Mutating a nanobody against a halobacterial output domain

The target, a Halobacterial output domain-containing protein from Halobacteria: MGERRTDDRPASARVLDAVAAAEGVRPCEIDARLYDVVDPDALNDLFRDAESRTTLTFPFCGYIVTVHGGGEIELSSVDG

The starting binder, a nanobody: QVQLQESGGGLVQAGGSLRLSCTYSGQITSYYVIGWFRQAPGKERETVATILLANGSAQYADAVKGRFTISRDNAKDTVYLEMNSLKPEDTAVYYCASRSILLPRDAFDNWGQGTQVTVSS

Modelled complex:
Amino acid sequence: MGERRTDDRPASARVLDAVAAAEGVRPCEIDARLYDVVDPDALNDLFRDAESRTTLTFPFCGYIVTVHGGGEIELSSVDG
Amino acid sequence: QVQLQESGGGLVQAGGSLRLSCTYSGQITSYYVIGWFRQAPGKERETVATILLANGSAQYADAVKGRFTISRDNAKDTVYLEMNSLKPEDTAVYYCASRSILLPRDAFDNWGQGTQVTVSS
Repeated sequence: MGERRTDDRPASARVLDAVAAAEGVRPCEIDARLYDVVDPDALNDLFRDAESRTTLTFPFCGYIVTVHGGGEIELSSVDG
Repeated sequence: QVQLQESGGGLVQAGGSLRLSCTYSGQITSYYVIGWFRQAPGKERETVATILLANGSAQYADAVKGRFTISRDNAKDTVYLEMNSLKPEDTAVYYCASRSILLPRDAFDNWGQGTQVTVSS
């Protein structure tokens, strides 16, 4: 699932993998729901060559997801 | 609320050029996509070109590749469509529209009034 050492996966796949792992499901069980909250093609395009300080934050599956230009996906829980 | 206004349309002979402008105001951020669309009489509205404001990445319909260029000037809140090598088939009302990348895609929900482009043979 996240087997590549340098993580060449597009940002949308990295988001799905991170959230799926946190939820205990497979990415294919939630991938359609990502389309409800963000344009995955635009997300991937934005982060293809982004500087490491570039960030984008959006809610997804009960998390606040932050995508970093350096490739990191940060998750925090939506309170409440 | 996002507001969009097109300008630059007109009458031009085949082979000529025009530059359309789409000036936007309201709460548009760099995480918006601005698109140009066109509609000829009796035809469905079609996508011409789109641009992601954050990085300037553009997509084009096959019919306009190599002839049209979309660009942005974020300092002026303006997106341009440079149209070269115009053909009579390019005759249409051209619209600009916006969507946020943080909403379901294909949901262009703010539209300008349109500007007429007429290409005479």

The site on the target combines helical residues, including Tyr35, Asp36, Val37, Ala42, Asp45 and Leu46, with loop residues Val38 and Asp39 and strand residues Leu56 to Phe58. It offers hydrophobic surface bordered by negative charge. Numbering runs sequentially along each chain rather than following an antibody scheme. Nothing here is measured: structures and binding effects are all computational predictions.

Each mutant is built on the incumbent, the best binder so far, and compared with it.

We begin in the binder's CDR1 loop with tyrosine 31 to serine. The tyrosine rests against target Leu46 and Leu56 and hydrogen-bonds to the backbone of Thr55. Predicted affinity decreases, and the mutant has no reliable placement. Serine may offer too little here to replace the ring's contacts.

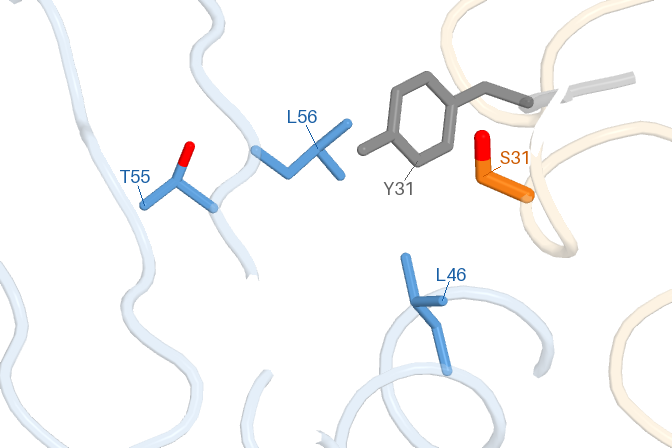
Tyrosine 31 to serine near Leu46, Thr55 and Leu56, with the old side chain gray, the new one orange and target residues blue. Here and below, any dashes link polar atoms that lie close in one sampled model; only those that persist from model to model count as bonds in the text.

The next mutant pairs leucine 52 to histidine in CDR2 with leucine 103 to phenylalanine in CDR3. Leu52 lies against target Leu46, while Leu103 grazes Val37 through Asp39. It scores below the incumbent. Its binding geometry is uncertain, so neither ring can be singled out.

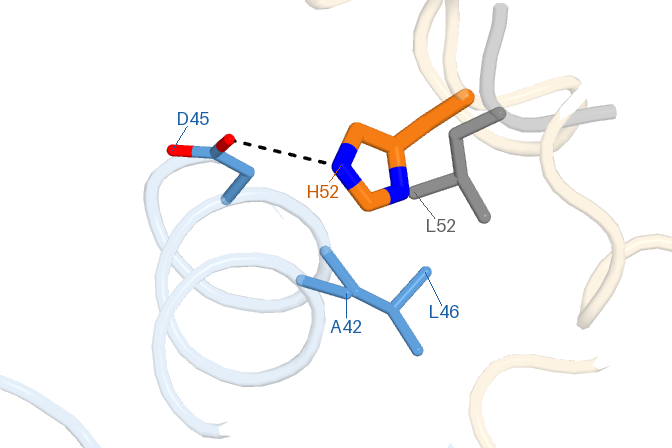
Leucine 52 to histidine near target Ala42, Asp45 and Leu46.

Within CDR3 come isoleucine 101 to leucine, leucine 102 to phenylalanine and proline 104 to lysine. Ile101 touches target Ala42 and makes a backbone hydrogen bond with Asp39; Leu102 meets Leu56 and Phe58, and Pro104 meets Asp36. The combination is predicted to diminish binding, with no clear pose. Lysine could suit the nearby acids, but losing proline's rigid ring may loosen the loop.

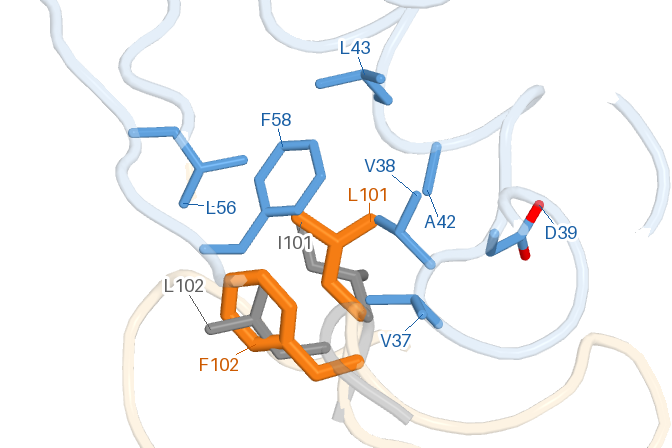
Isoleucine 101 to leucine and leucine 102 to phenylalanine near target Asp39, Ala42, Leu56 and Phe58.

Isoleucine 101 to leucine returns with leucine 52 to tyrosine and arginine 99 to leucine. The old residues contact target Ala42, Leu46 and Asp39, respectively. This mutant is inferior by the score and cannot be placed reliably. Leucine cannot reproduce the arginine's salt bridge with Asp39, which is one plausible cost.

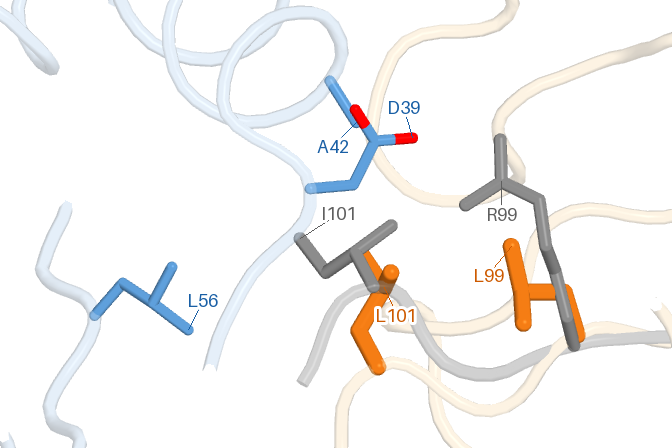
Isoleucine 101 to leucine and arginine 99 to leucine, overlaid on the earlier pose near target Asp39 and Ala42.

Now take tyrosine 31 to phenylalanine, valine 33 to isoleucine and alanine 58 to threonine. Of these, only Tyr31 steadily touches the target. Predicted affinity increases, making this the incumbent. Phe31 keeps the packing against Leu46 and Leu56 without the Thr55 hydrogen bond, suggesting the hydroxyl is dispensable. Ile33 brushes Asp39 and Ala42, and Thr58 makes no lasting contact. The credit cannot be divided.

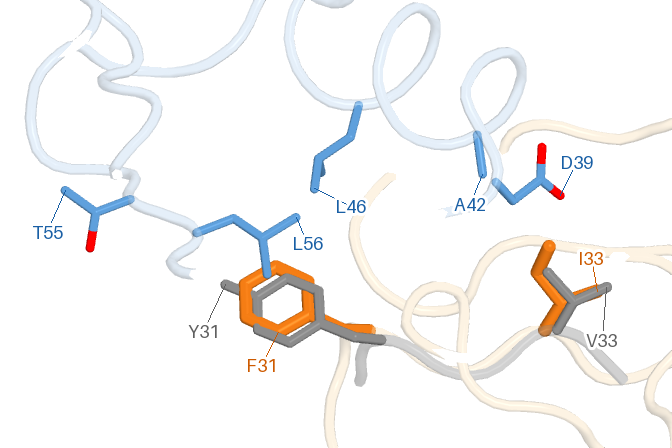
Tyrosine 31 to phenylalanine and valine 33 to isoleucine near target Asp39, Ala42, Leu46 and Leu56.

Isoleucine 101 to valine comes with arginine 105 to asparagine. Ile101 sits against target Ala42, and Arg105 now only skims Tyr35. The mutant scores far below the incumbent and has no dependable pose. Less hydrophobic bulk, or less positive charge near an acidic surface, could be responsible.

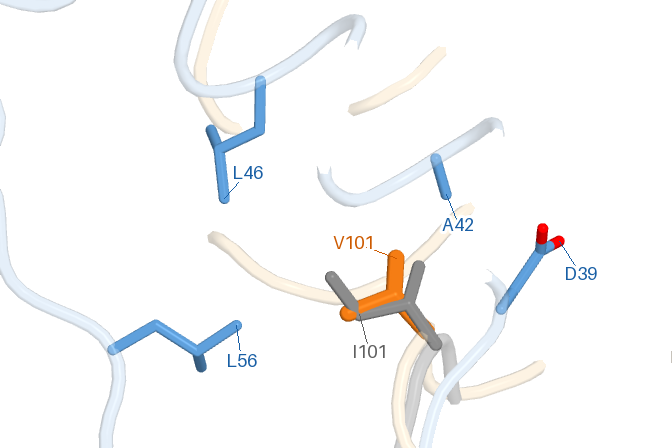
Isoleucine 101 to valine near target Asp39, Ala42 and Leu46.

Asparagine 55 to tryptophan is tried with leucine 103 to arginine. Asn55 hydrogen-bonds to the backbone of target Asp45, while Leu103 lightly touches Val37 through Asp39. Predicted affinity decreases sharply, and the geometry is unresolved. Tryptophan may be too bulky for a place held by a small polar group.

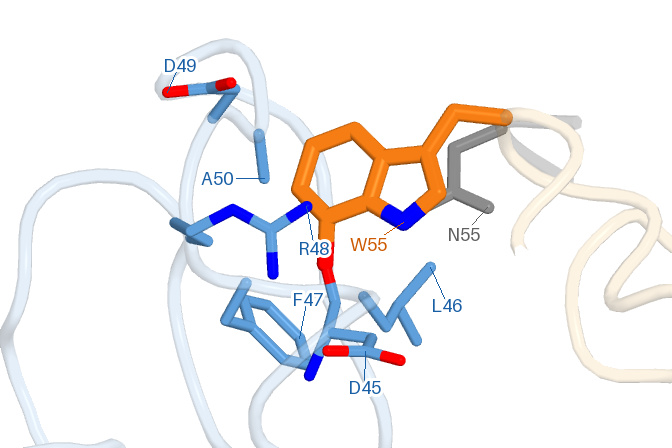
Asparagine 55 to tryptophan near target Asp45 and Leu46.

Alanine 107 to glycine alters a CDR3 residue with no regular target contact. The mutation is predicted to boost binding and is carried forward. Gly107 makes no steady contact either, but Leu103 gains a backbone hydrogen bond with target Val37, and Pro104 gains packing against Tyr35 and Val37. Glycine's backbone freedom probably lets the loop settle differently.

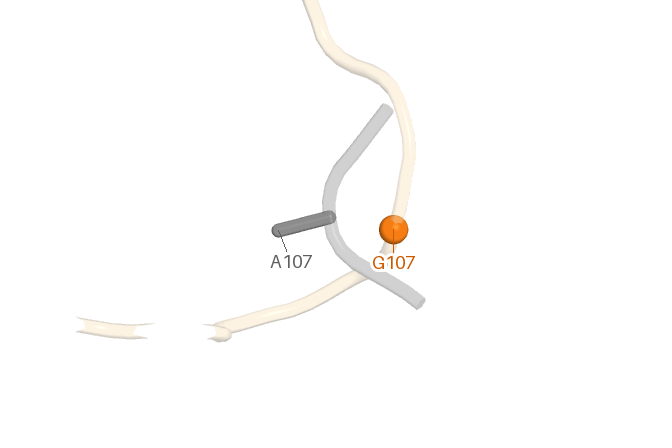
Alanine 107 to glycine, with no target residue close enough to draw.

Back in CDR1, phenylalanine 31 to valine joins isoleucine 33 to lysine. Phe31 leans on target Leu46 and Leu56; Ile33 is at the fringe of Asp39 and Ala42. By the score, the pair is far inferior. With no trustworthy pose, the cause is unclear, though lysine may fit poorly at the loop's base.

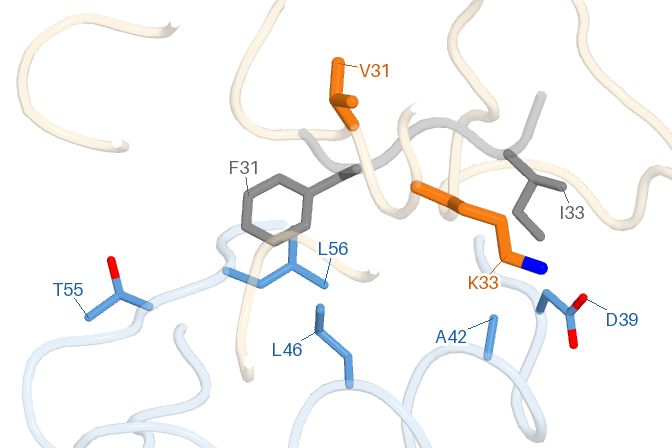
Phenylalanine 31 to valine and isoleucine 33 to lysine near target Asp39, Ala42, Leu46 and Leu56.

Leucine 102 to glutamine changes a side chain nestled against target Val38, Leu56 and Phe58. Predicted affinity decreases. Gln102 keeps Leu56 and hydrogen-bonds to the Thr57 backbone, but loses Val38 and Phe58. The binder's new contacts with Tyr35 and Val37 also disappear, although Pro104 picks up Asp36 and Arg105 forms a salt bridge with Asp39. Polar contacts apparently do not repay the lost hydrophobic fit.

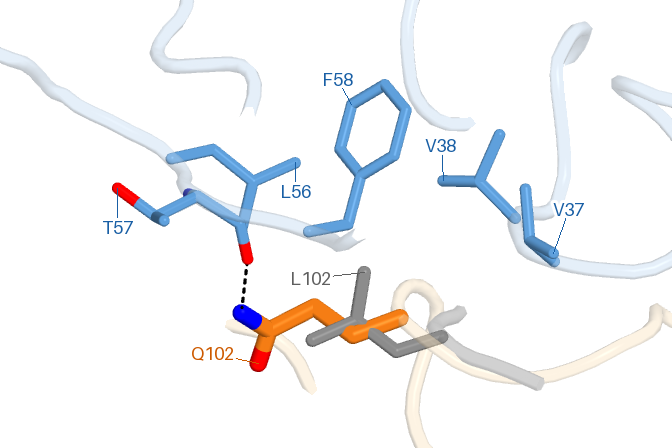
Leucine 102 to glutamine near target Val38, Leu56, Thr57 and Phe58.

Serine 57 to alanine removes a CDR2 hydroxyl that hydrogen-bonds to target Asp45. This scores below the incumbent. Ala57 has no persistent contact, so the lost bond to the carboxylate is the likely reason.

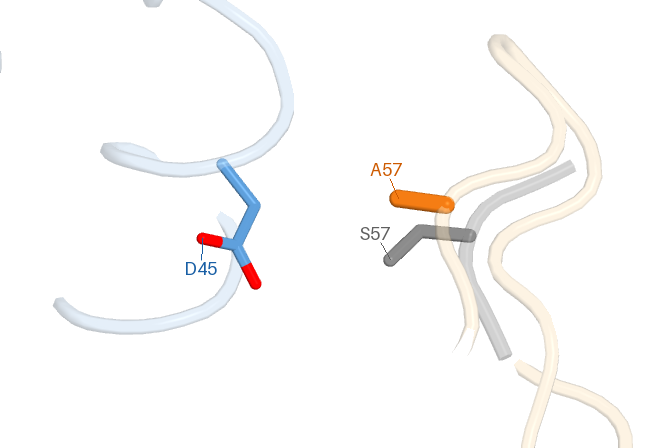
Serine 57 to alanine beside target Asp45.

Phenylalanine 31 to asparagine and arginine 99 to asparagine replace the ring against target Leu46 and Leu56 and the salt bridge to Asp39. They are predicted to diminish binding greatly, leaving no convincing pose. Once again, a neutral residue at 99 may poorly complement the acid.

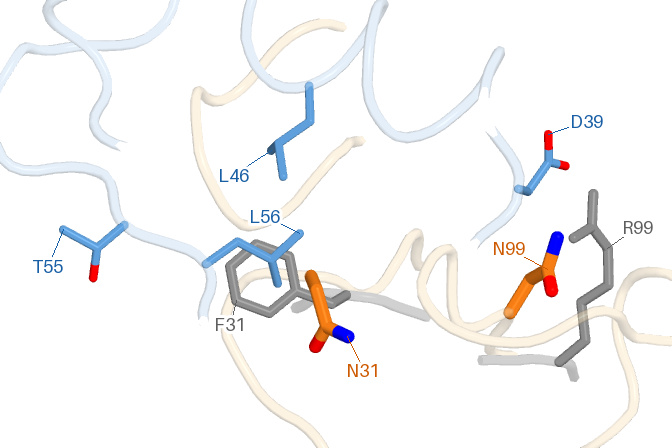
Phenylalanine 31 and arginine 99, each to asparagine, near target Asp39, Leu46 and Leu56.

Phenylalanine 31 to asparagine reappears with leucine 102 to isoleucine and proline 104 to leucine. Phe31 and Leu102 share target Leu56, while Pro104 covers Tyr35 and Val37 through Asp39. Predicted affinity decreases steeply, and placement is uncertain. Both CDR3 replacements are hydrophobic, hinting that shape also matters, but Asn31 clouds that reading.

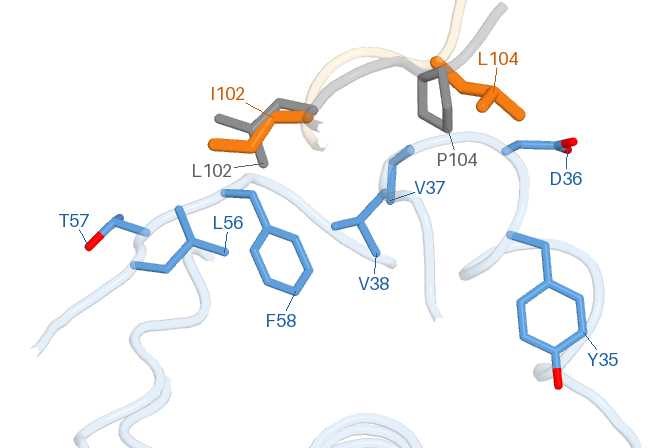
Leucine 102 to isoleucine and proline 104 to leucine near target Tyr35, Val38, Leu56 and Phe58.

Another mutant combines leucine 52 to arginine, serine 57 to threonine and leucine 103 to glycine. Leu52 now grazes target Ala42, Asp45 and Leu46, Ser57 bonds to Asp45, and the Leu103 backbone bonds to Val37. It scores far below the incumbent. Arg52 adds a salt bridge to Asp45 and both hydrogen bonds survive, but Pro104 loses Tyr35, Val37 and Val38. A floppier CDR3 may cost more than the bridge returns.

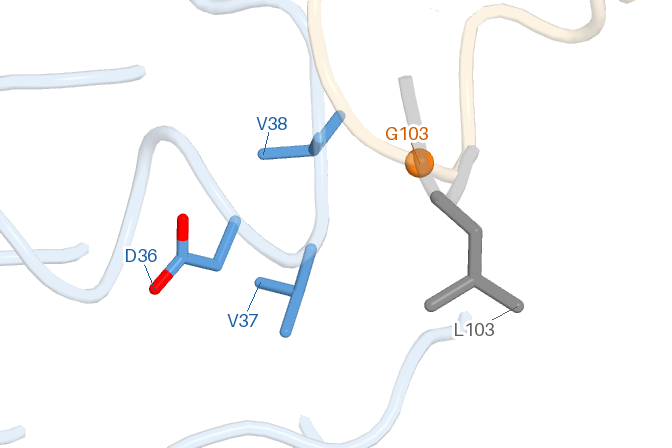
Leucine 103 to glycine near target Asp36, Val37 and Val38.

Isoleucine 101 to asparagine and leucine 103 to alanine change residues whose backbones bond to target Asp39 and Val37, respectively. The result is much inferior by the score, with no settled pose. Such bonds can survive substitution in principle, so losing isoleucine's hydrophobic contact with Ala42 is one possible explanation.

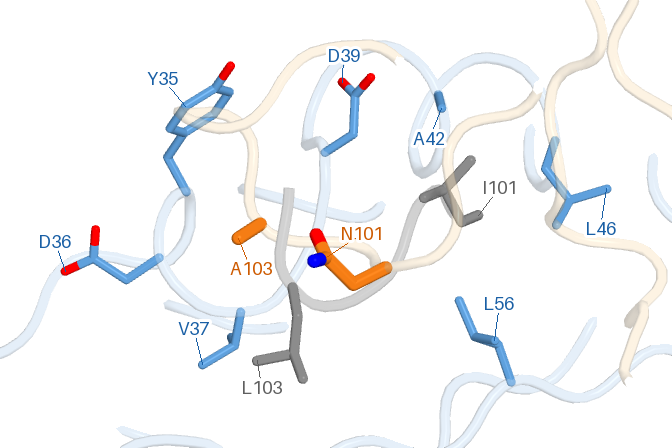
Isoleucine 101 to asparagine and leucine 103 to alanine, overlaid on the earlier pose near target Val37, Asp39 and Ala42.

Asparagine 55 to aspartate accompanies leucine 102 to methionine and proline 104 to arginine. Asn55 now brushes target Asp45 and Leu46, while Leu102 and Pro104 flank Val38. A large decrease in affinity is predicted, without a reliable geometry. Asp55 could repel Asp45, and the longer side chains could disturb CDR3.

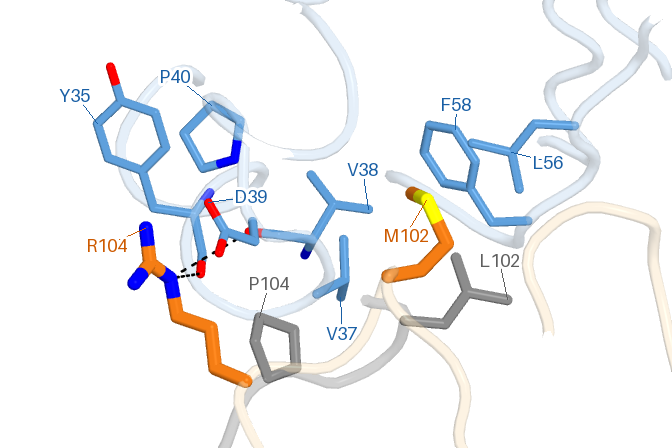
Leucine 102 to methionine and proline 104 to arginine near target Tyr35, Val38, Asp39 and Leu56.

Phenylalanine 31 to threonine is paired with leucine 103 to arginine. Phe31 presses on target Leu46 and Leu56, and the Leu103 backbone bonds to Val37. The mutant scores above the incumbent and replaces it. Yet Thr31 only grazes Leu56, Arg103 has no steady contact, Leu102 loses Phe58 and Pro104 loses Val37. The contacts do not explain the gain, though added positive charge may suit this acidic target. Evidently position 31 need not be aromatic, and Arg103 alone may not account for its earlier showing alongside Trp55.

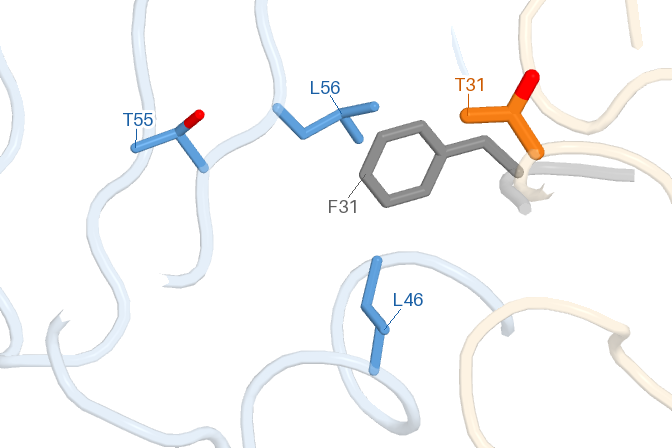
Phenylalanine 31 to threonine near target Leu46, Thr55 and Leu56.

Threonine 31 to methionine comes with proline 104 to tyrosine. Thr31 skims target Leu56; Pro104 lies against Tyr35, Asp36, Val38 and Asp39. Predicted affinity decreases substantially. Met31 restores packing against Leu46 and Leu56, and Leu102 regains Phe58, while Tyr104 keeps the proline's partners except Asp36. The contacts explain little, but losing proline's backbone constraint may be costly.

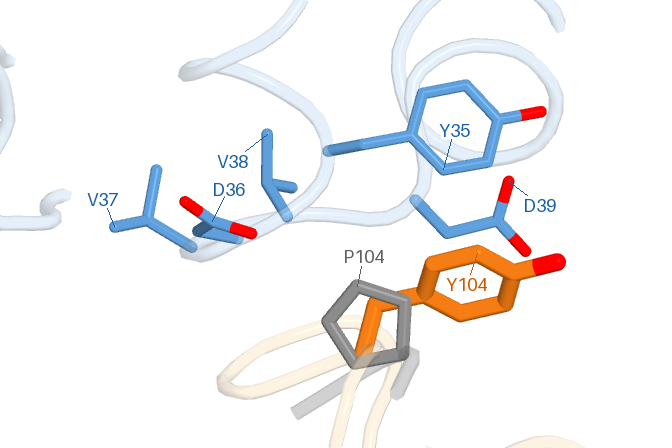
Proline 104 to tyrosine near target Tyr35, Asp36, Val38 and Asp39.

The best design overall is the mutant that introduced Thr31 and Arg103, carrying Ile33, Thr58 and Gly107 from earlier. It scores far above the start, and its interface is predicted with confidence.

Its sequence: QVQLQESGGGLVQAGGSLRLSCTYSGQITSTYIIGWFRQAPGKERETVATILLANGSTQYADAVKGRFTISRDNAKDTVYLEMNSLKPEDTAVYYCASRSILRPRDGFDNWGQGTQVTVSS

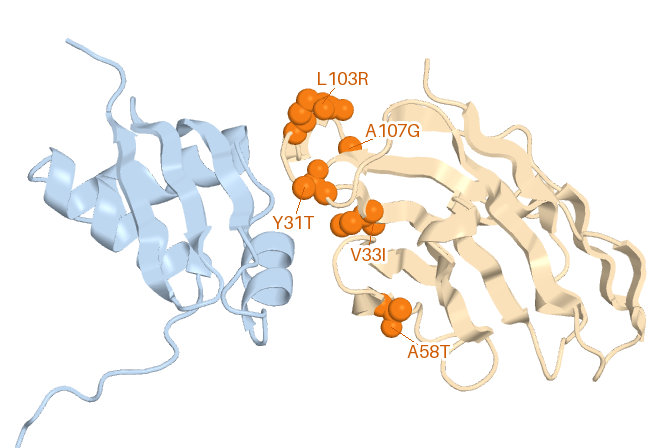
The final complex, with the target pale blue, the binder pale orange and side chains that differ from the start as orange spheres.

The predictions favor a CDR3 that combines hydrophobic fit with positive charge. Binder Ile101 rests on target Ala42 and bonds through its backbone to Asp39, Leu102 covers Val38 and Leu56, and Pro104 fits against Tyr35, Asp36, Val38 and Asp39. Arg99 and Arg105 form salt bridges with Asp39 and Asp36, respectively, while Gly107 seems to help indirectly. In CDR2, small polar residues suit target Asp45: Ser57 bonds to it, and Asn55 bonds to its backbone while touching Leu46. Position 31 follows no simple size rule.

The clearest things to avoid, by these predictions, are polar glutamine at 102 and losing the hydroxyl at 57, each tested alone. Every mutant replacing Arg99, Ile101 or Pro104 also scores lower, though always with other mutations present. Extra contacts alone do not assure higher predicted affinity, so the models favor keeping this loop's fit intact.